Nanobody variants against pyroglutamyl-peptidase I

The target is pyroglutamyl-peptidase I from Staphylococcaceae: MKKLLLTGYEPFLKFKTNPTQSVVESLEGKVIGDYKIIGKVYPVVFKEINALIEQDIEDIEPDAVVSLGLASGISSIHLERIAINTIDGRKDNTGFKPDGEKIYENGADGIFSTLPLKQLESALLDENIPVNISNSAGTYLCNNLMYSELHYLQQKELDIPAGFIHVPPSHEIGIAQRVPSWSQEDITRAIHIIIENLQSN

The starting binder is a nanobody (VHH) of 118 residues: QVQLVESGGGLVQPGGSLRLSCAASGFTLSGYYMIWVRQAPGKGPEWIAYIYKKVTVLRDDSTKGRFTISRDNAKNTLYLQMTSLKPEDTALYYCARRHLLKVDKLYRGPGTQVTVSS

Computed backbone of the complex, before any changes:
């Protein structure tokens, strides 16, 4: 039985929920395709996220890594193509504000997802699920996590599928921010389809 | 049965130090997010620090540089070392185990009172 590490984030700011936490809770411990799902919900912290994901990869020894994040203002699933070696954005939950630093001083400028993005895009479209391949995961927590996991896997010479997926807001967030939103069920279904389509061959 | 029991609180003068302990039973500390939280009179709860595996995180604004979180896996005990205490640090201090997936669900202890006054 292969293991898939599925990660999401805890709620940020004043929100009571994060749709990625809800996906992870729903899928934890299930077998989807060839993968048993091992879920993790991470705090919203810049300086510590690298160590958290590296430690979990080391301890779990997953055969795939799928990391999820909320992006306000999108109306489709975004399959992120590339993470860049930069952190910049608003303060995190510890009060730390990044200011354009490199994630790893000697790291590559960018690292591509190793998920089969075109195959996943097609699988979602076949199920009438809006999806795009995105060429920027930003420079905030999501890009930082994506870069860190891909960099770590390269350093360990682990050739497994890994990448980051941004999801639209759930309705609680969409109402509060007056932006497009999806039902939590549709968000979870989209991720389930993605995982089903990660099987080897 | 999951239990968390805090100790080490008390009355201390400004500038003093205390080491709070949180003894855990019924589970292994190192496998969970463990958190120190305080609640001052008339205020809501305020997380101070957490530890997960080898990673520690301290809240920046009012306690950074004065407080240190640690644990002893052999004793299954969580610690909060507090130095340079101020009257504003007066609160009920408790440790909590965060559910691995449901971040708003906490198993907490009864807490230990810290009072800082001259």
């Amino acid at each position: 039985m292969k293991k898939l590490l599925l990660t999401g984030y805890e709620p940020f700011l004043k929100f009571k929920t994060n749709p990625t936490q809800s996906v992870v809770e729903s899928l934890e411990g299930k077998v989807i395709g060839d993968y048993k799902i091992i879920g993790k919900v991470y705090p919203v912290v810049f300086k510590e996220i690298n160590a958290l994901i590296e430690q979990d990869i080391e301890d779990i020894e997953p055969d795939a890594v799928v990391s999820l994040g909320l992006a306000s203002g999108i109306s489709s699933i975004h399959l992120e193509r590339i993470a860049i070696n930069t952190i910049d954005g608003r303060k995190d939950n510890t009060g730390f504000k990044p200011d354009g630093e490199k994630i790893y001083e000697n790291g590559a400028d960018g690292i591509f997802s190793t998920l089969p993005l075109k195959q996943l895009e097609s699988a979602l479209l076949d199920e009438n699920i809006p999806v795009n391949i995105s060429n920027s995961a930003g420079t905030y927590l999501c890009n930082n996590l994506m870069y860190s996991e891909l960099h770590y896997l390269q350093q360990k010479e682990l050739d497994i599928p890994a990448g980051f997926i941004h999801v639209p807001p759930s309705h609680e967030i969409g109402i509060a921010q007056r932006v497009p939103s999806w039902s939590q069920e549709d968000i979870t279904r989209a991720i389930h389809i993605i995982i089903e389509n990660l099987q080897s061959n | 049965q999951v239990q968390l029991v805090e100790s080490g609180g008390g009355l201390v003068q400004p500038g003093g130090s205390l080491r709070l302990s949180c003894a855990a039973s019924g589970f292994t500390l190192s496998g969970y997010y463990m958190i120190w939280v305080r609640q001052a009179p008339g205020k809501g709860p305020e997380w101070i620090a957490y530890i997960y595996k080898k990673v520690t995180v301290l809240r920046d604004d009012s306690t950074k540089g004065r407080f240190t979180i640690s644990r002893d896996n052999a004793k299954n005990t969580l610690y909060l070392q507090m130095t340079s205490l101020k009257p504003e640090d007066t609160a009920l201090y408790y440790c909590a185990r965060r559910h691995l997936l449901k971040v708003d669900k906490l198993y907490r202890g009864p807490g230990t009172q810290v009072t800082v006054s001259s």

Residues are numbered sequentially along each chain, without an antibody numbering scheme. The site centres on the target's strand from G39 to Y42 and the P43 that follows it, flanked by one helix carrying Q21 and E25 and another carrying E48, L52, Q55, D56 and D59. At the start, the binder's CDR3 lies against the strand and the first helix, CDR2 faces the second helix, and Y33 of CDR1 sits between them.

All structures and binding outcomes here are computer predictions, not measurements. Each design is made from the best sequence so far, called the parent sequence, and compared with it.

The Y52R design, modelled in complex with the target, appears to be a weaker binder than the parent sequence. In CDR2, Y52 hydrogen bonds to the target's K40 and D56 and rests against its L52. Arginine could in principle pair with D56, but it lacks the ring and brings a positive charge toward K40. The variant has no reliable modelled placement, so this explanation is an inference.

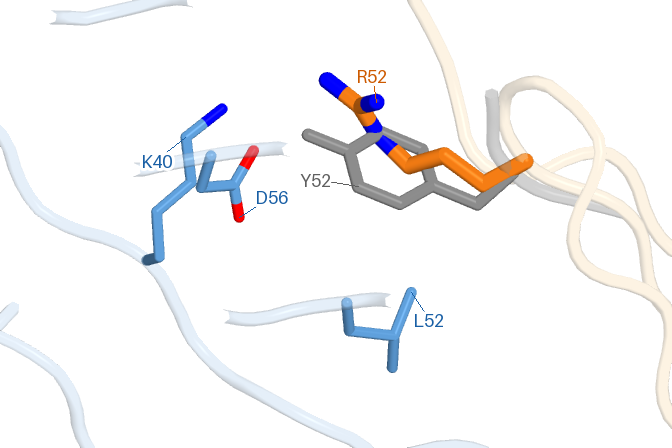
Y52R laid onto the parent's pose, with the old side chain in gray, the new one in orange and target residues K40, L52 and D56 in blue. Each close-up shows one of several predicted models, with close polar atoms joined by dashes; the text counts only contacts that most of the models share.

For the Y33R design, we expect binding to be weaker than the parent's. The binder's Y33 lies against the target's P43, and aromatic rings generally pair well with proline. A flexible, charged side chain probably covers that nonpolar surface poorly, though the model leaves the new contacts unresolved.

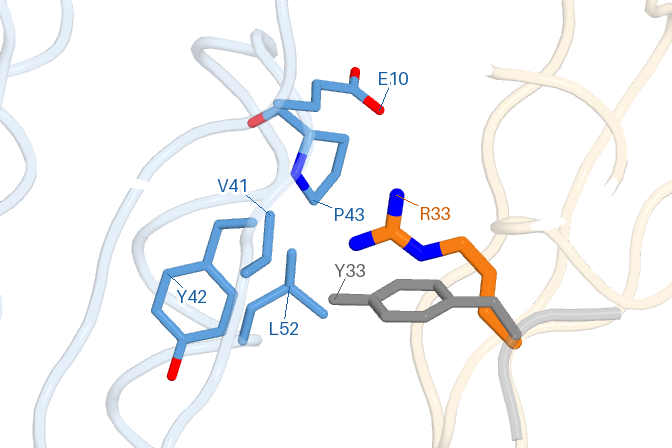
Y33R laid onto the parent's pose, with target residues E10, V41, Y42, P43 and L52.

In the Y50N design, the predicted interaction with the target is weakened. Y50 of CDR2 also touches the target's P43, which the shorter asparagine may not reach. The tyrosine could equally be supporting its own loop, and the modelled complex is too uncertain to tell. The starting sequence remains the parent.

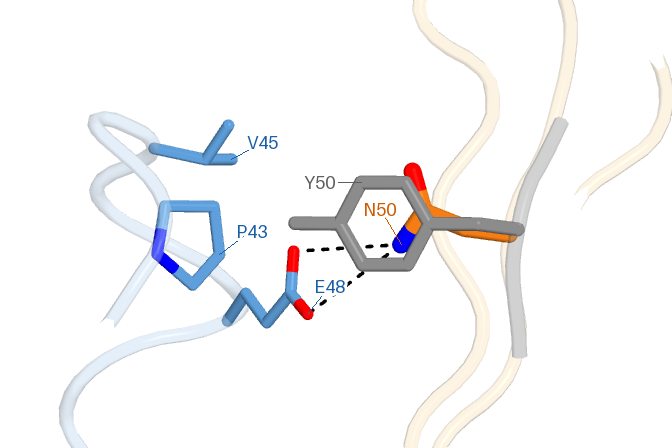
Y50N with target residues P43, V45 and E48.

The design combining L100P and K102R is predicted to show stronger binding than the parent sequence. In CDR3, L100 only grazes the target's V41, whereas P100 forms a main-chain hydrogen bond with it, perhaps because proline holds the loop in a suitable shape. K102 simply rests on the target's E25, while R102 forms a salt bridge with it. Nearby, the binder's L101 gains contact with target V24 and loses a backbone hydrogen bond to Q21, and the binder's D104 comes near the similarly charged E25. Neither mutation can take the credit alone, and both are carried forward.

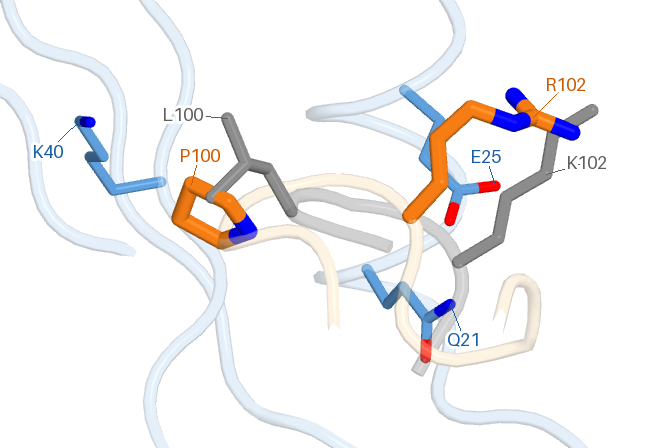
L100P and K102R with target residues Q21, E25 and K40.

Bearing the V57I mutation, the binder is expected to bind the target more strongly. V57 of CDR2 contacts the target's E48, and isoleucine keeps that contact while also reaching V45, so its extra carbon plausibly fills a small nonpolar space. Elsewhere, the binder's Y50 leaves target P43, and its K53 loses both a salt bridge to D56 and an unfavorable approach to K40. V57I joins the parent sequence.

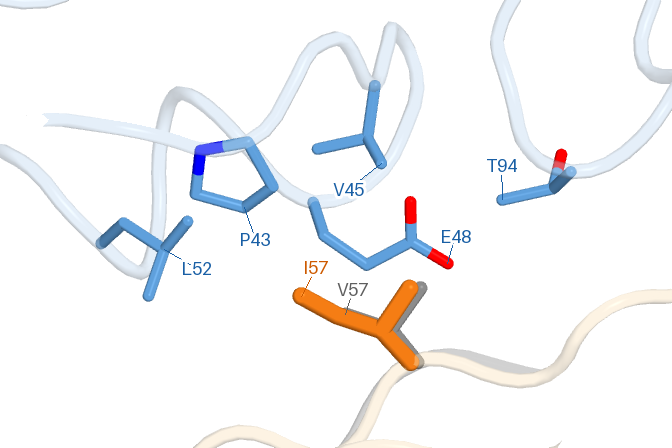
V57I with target residues P43, V45, E48, L52 and T94.

Per the model, binding after Y52K falls far below the parent's. Here the binder's Y52 hydrogen bonds to the target's K40 and makes a backbone hydrogen bond with Q55. The lysine variant cannot be placed with confidence. As with arginine, the likely trouble is the loss of the tyrosine's ring and hydroxyl, the arrival of a positive charge beside K40, or both.

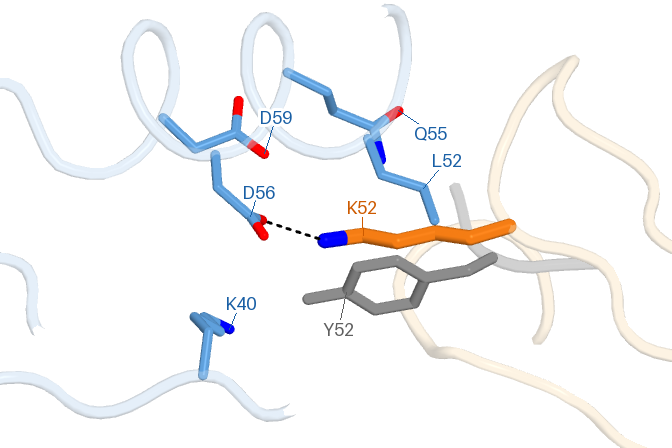
Y52K with target residues K40, L52, Q55, D56 and D59.

The design with K54F and V103I, modelled with the target, appears to be a much weaker binder. In the parent sequence, K54 of CDR2 has a backbone hydrogen bond with the target's Q55, and V103 of CDR3 nestles against Q21 and V41. Phenylalanine removes a positive charge near an acidic helix, and isoleucine may crowd a snug spot. With no dependable structure for the variant, the loss cannot be assigned to either.

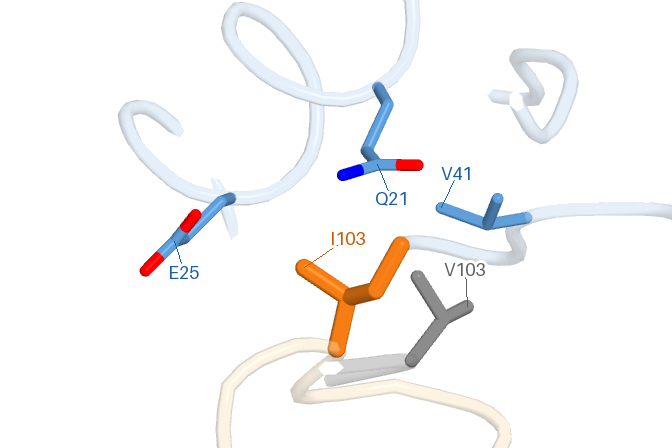
V103I with target residues Q21, E25 and V41.

For the P100I design, we expect binding to be far weaker than the parent's. Isoleucine only brushes the target's K40 and V41, and the main-chain hydrogen bond to V41 disappears. The binder's L101 also loses target V24 and E25, and its Y33 loses L52. New contacts, including a restored salt bridge from binder K53 to D56, evidently do not compensate. This single change shows that proline matters in its own right, probably through the shape of CDR3.

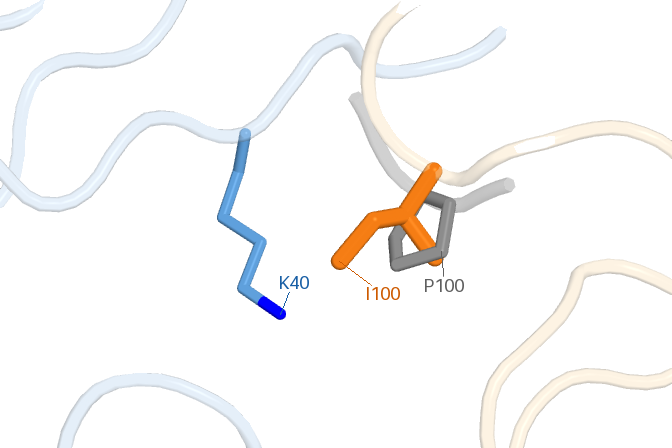
P100I with target residue K40.

In the P100G design, the computed interaction is greatly weakened. No trustworthy arrangement emerges, so the fate of the hydrogen bond to the target's V41 is unknown. Glycine frees the backbone where proline restrains it, which fits the idea that this loop benefits from being held in shape. P100 stays.

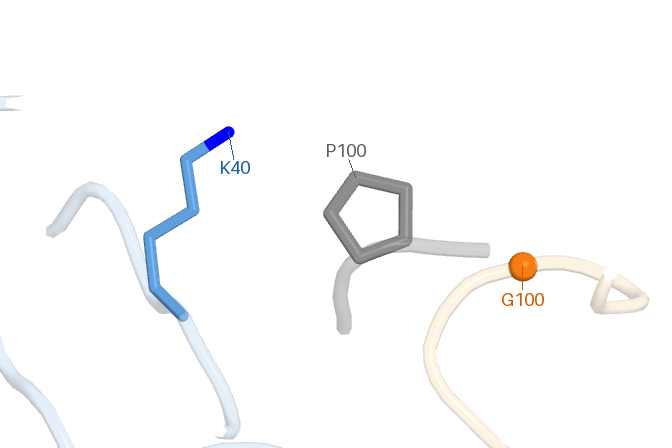
P100G laid onto the parent's pose, with target residue K40.

The I57H design is predicted to show much weaker binding than the parent sequence. Histidine hydrogen bonds to the target's E48 and touches T94, but gives up isoleucine's contact with V45. Although other CDR2 residues gain contacts, the binder's framework loses some: W47 leaves target N93, and D60 and D61 lose their main-chain hydrogen bonds to T94. A polar ring seems to fit this space less well than a branched aliphatic side chain.

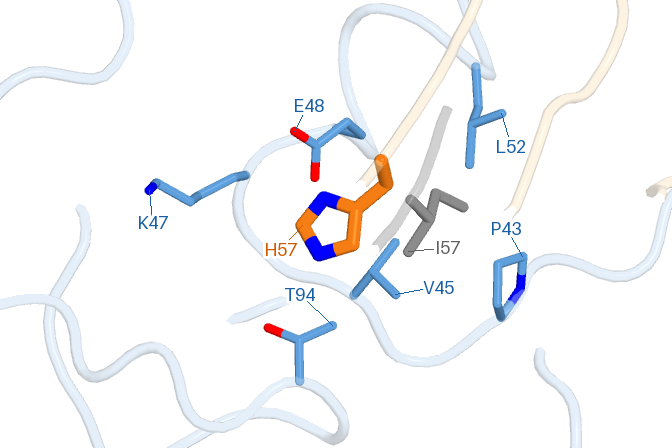
I57H with target residues P43, V45, K47, E48, L52 and T94.

Bearing the L101V mutation, the binder is predicted to bind more strongly. Valine keeps leucine's contacts with the target's E25, E28 and G39 but no longer reaches V24, and the binder's V103 gains a backbone hydrogen bond with E25. The shorter side chain may let CDR3 settle better against the helix. L101V is carried into the parent sequence.

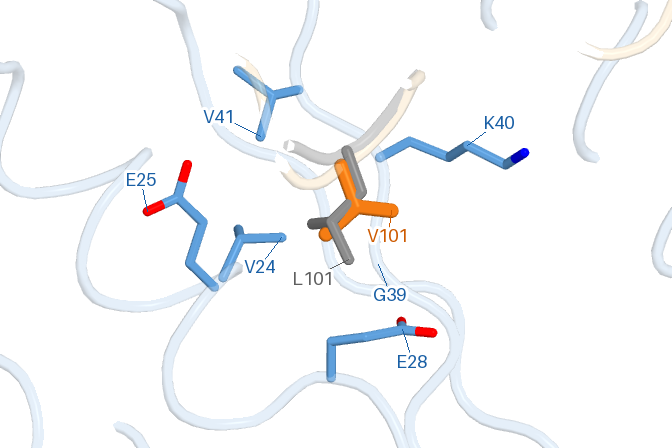
L101V with target residues V24, E25, E28, G39, K40 and V41.

Per the model, binding after Y33V drops sharply relative to the parent. The binder's Y33 now spans the target's P43 and L52, whereas valine makes no lasting contact with the target. Binder Y50 returns to P43, while W47 loses target T94. Being nonpolar is apparently not enough at position 33, which seems to need the ring's reach.

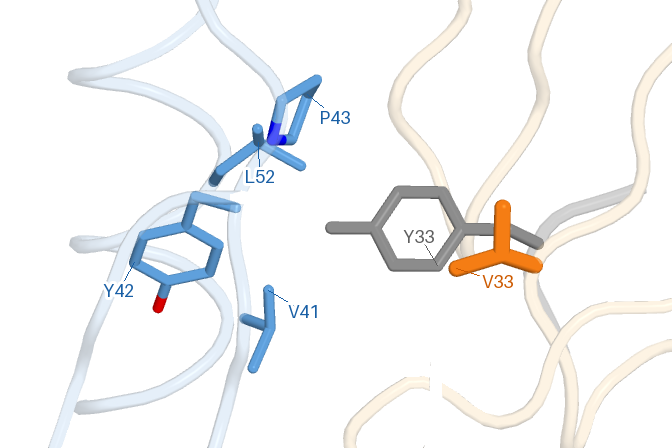
Y33V with target residues V41, Y42, P43 and L52.

The design pairing Y33R with P100V looks like a much weaker binder in the modelled complex. R33 trades the tyrosine's packing for a salt bridge with the target's D56 and a hydrogen bond to the V41 backbone, but sits near the positive K40. V100 keeps the main-chain bond to V41. The binder's Y52, K54 and R98 lose hydrogen bonds to target K40, Q55 and V41 respectively, although its R102 regains a salt bridge to E25 that the parent no longer has. The mutations cannot be separated here, but Y33R alone was also unfavorable in the starting sequence.

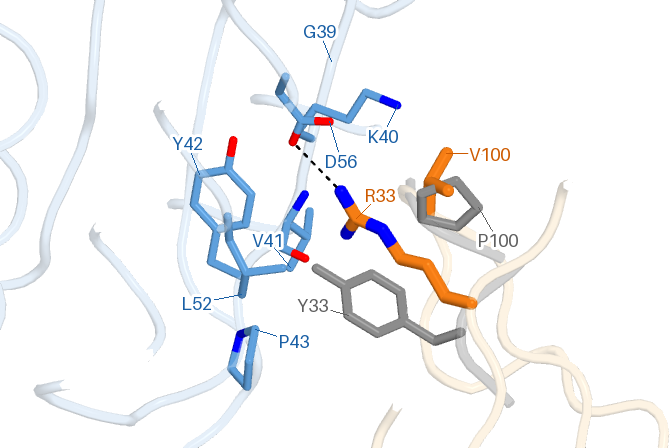
Y33R and P100V with target residues G39, K40, V41, Y42, P43, L52 and D56.

For the L29F design, we expect binding about on par with the parent's. Neither leucine nor phenylalanine at this CDR1 position makes a persistent contact with the target, which probably explains the indifference. The parent sequence keeps L29.

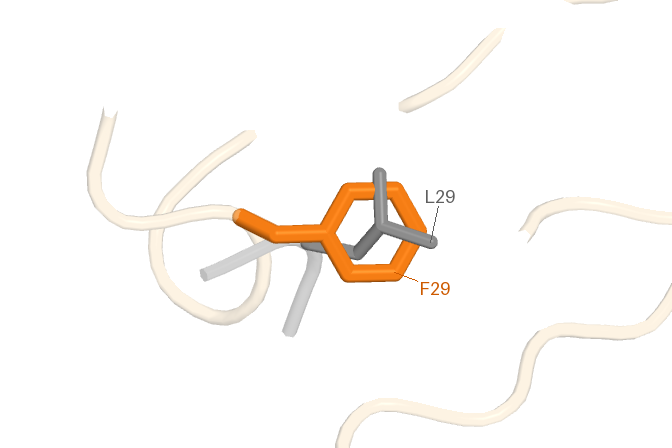
L29F, with no target residue close enough to be drawn.

In the V103Q design, the predicted interaction is weakened. Glutamine retains the backbone hydrogen bond with the target's E25 but loses valine's packing against Q21 and V41. The binder's V101 also loses target E25, and its Y33 loses L52. Binder D104 is no longer near E25, but that relief seems insufficient to offset a longer, polar side chain at position 103. The mutation is not kept.

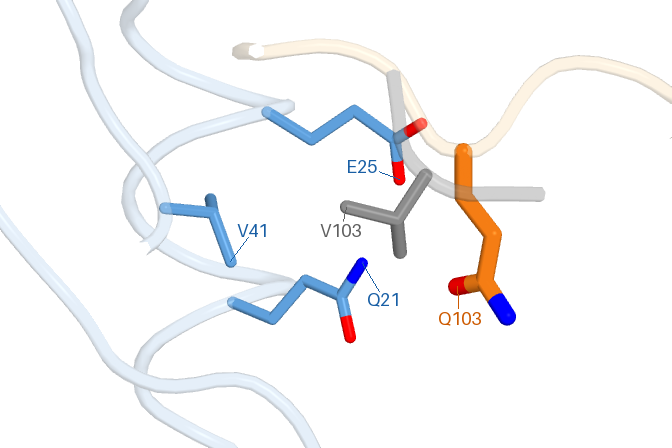
V103Q with target residues Q21, E25 and V41.

The best design of the series carries V57I, L100P, L101V and K102R. It is predicted to bind far better than the start, and its modelled interface is moderately confident. Its sequence is: QVQLVESGGGLVQPGGSLRLSCAASGFTLSGYYMIWVRQAPGKGPEWIAYIYKKVTILRDDSTKGRFTISRDNAKNTLYLQMTSLKPEDTALYYCARRHPVRVDKLYRGPGTQVTVSS

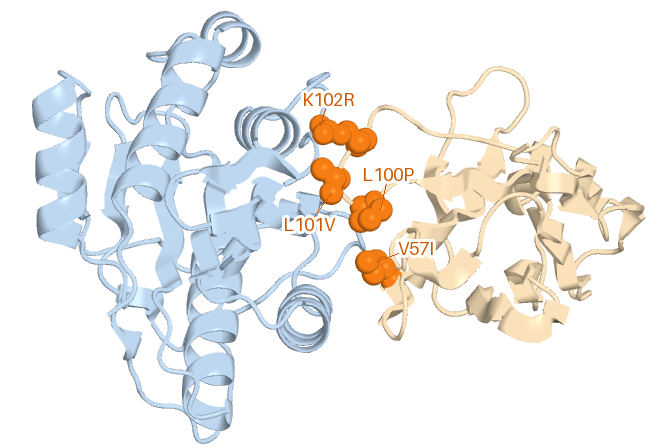
The whole final complex, with the target in pale blue, the binder in pale orange and the side chains that differ from the start as orange spheres.

Against this target, the predictions favor a compact CDR3 that makes backbone hydrogen bonds with the target's V41 and E25. Proline is the best residue tried at binder position 100, valine does better than leucine at 101, and valine does better than glutamine at 103. Arginine at 102 accompanies an improvement, but it is never tested alone and its salt bridge is absent from the final model. The binder's R98 and K53 pair with target E10 and D59, though neither is varied.

Across the rest of the interface, the predictions favor tyrosine at binder position 33 to cover the target's P43 and L52, tyrosine at 52 to hydrogen bond with K40, and tyrosine over asparagine at 50. They also favor isoleucine at 57, where it reaches target V45 while the binder's framework stays against the loop from N93 to G95. They argue against positive side chains at 33 or 52, a small one at 33, glycine or a bulky aliphatic residue at 100, and polar replacements at 57 or 103. Acidic as much of this site is, an added salt bridge or hydrogen bond does not improve predicted binding in these designs when nonpolar packing and backbone bonds are lost with it.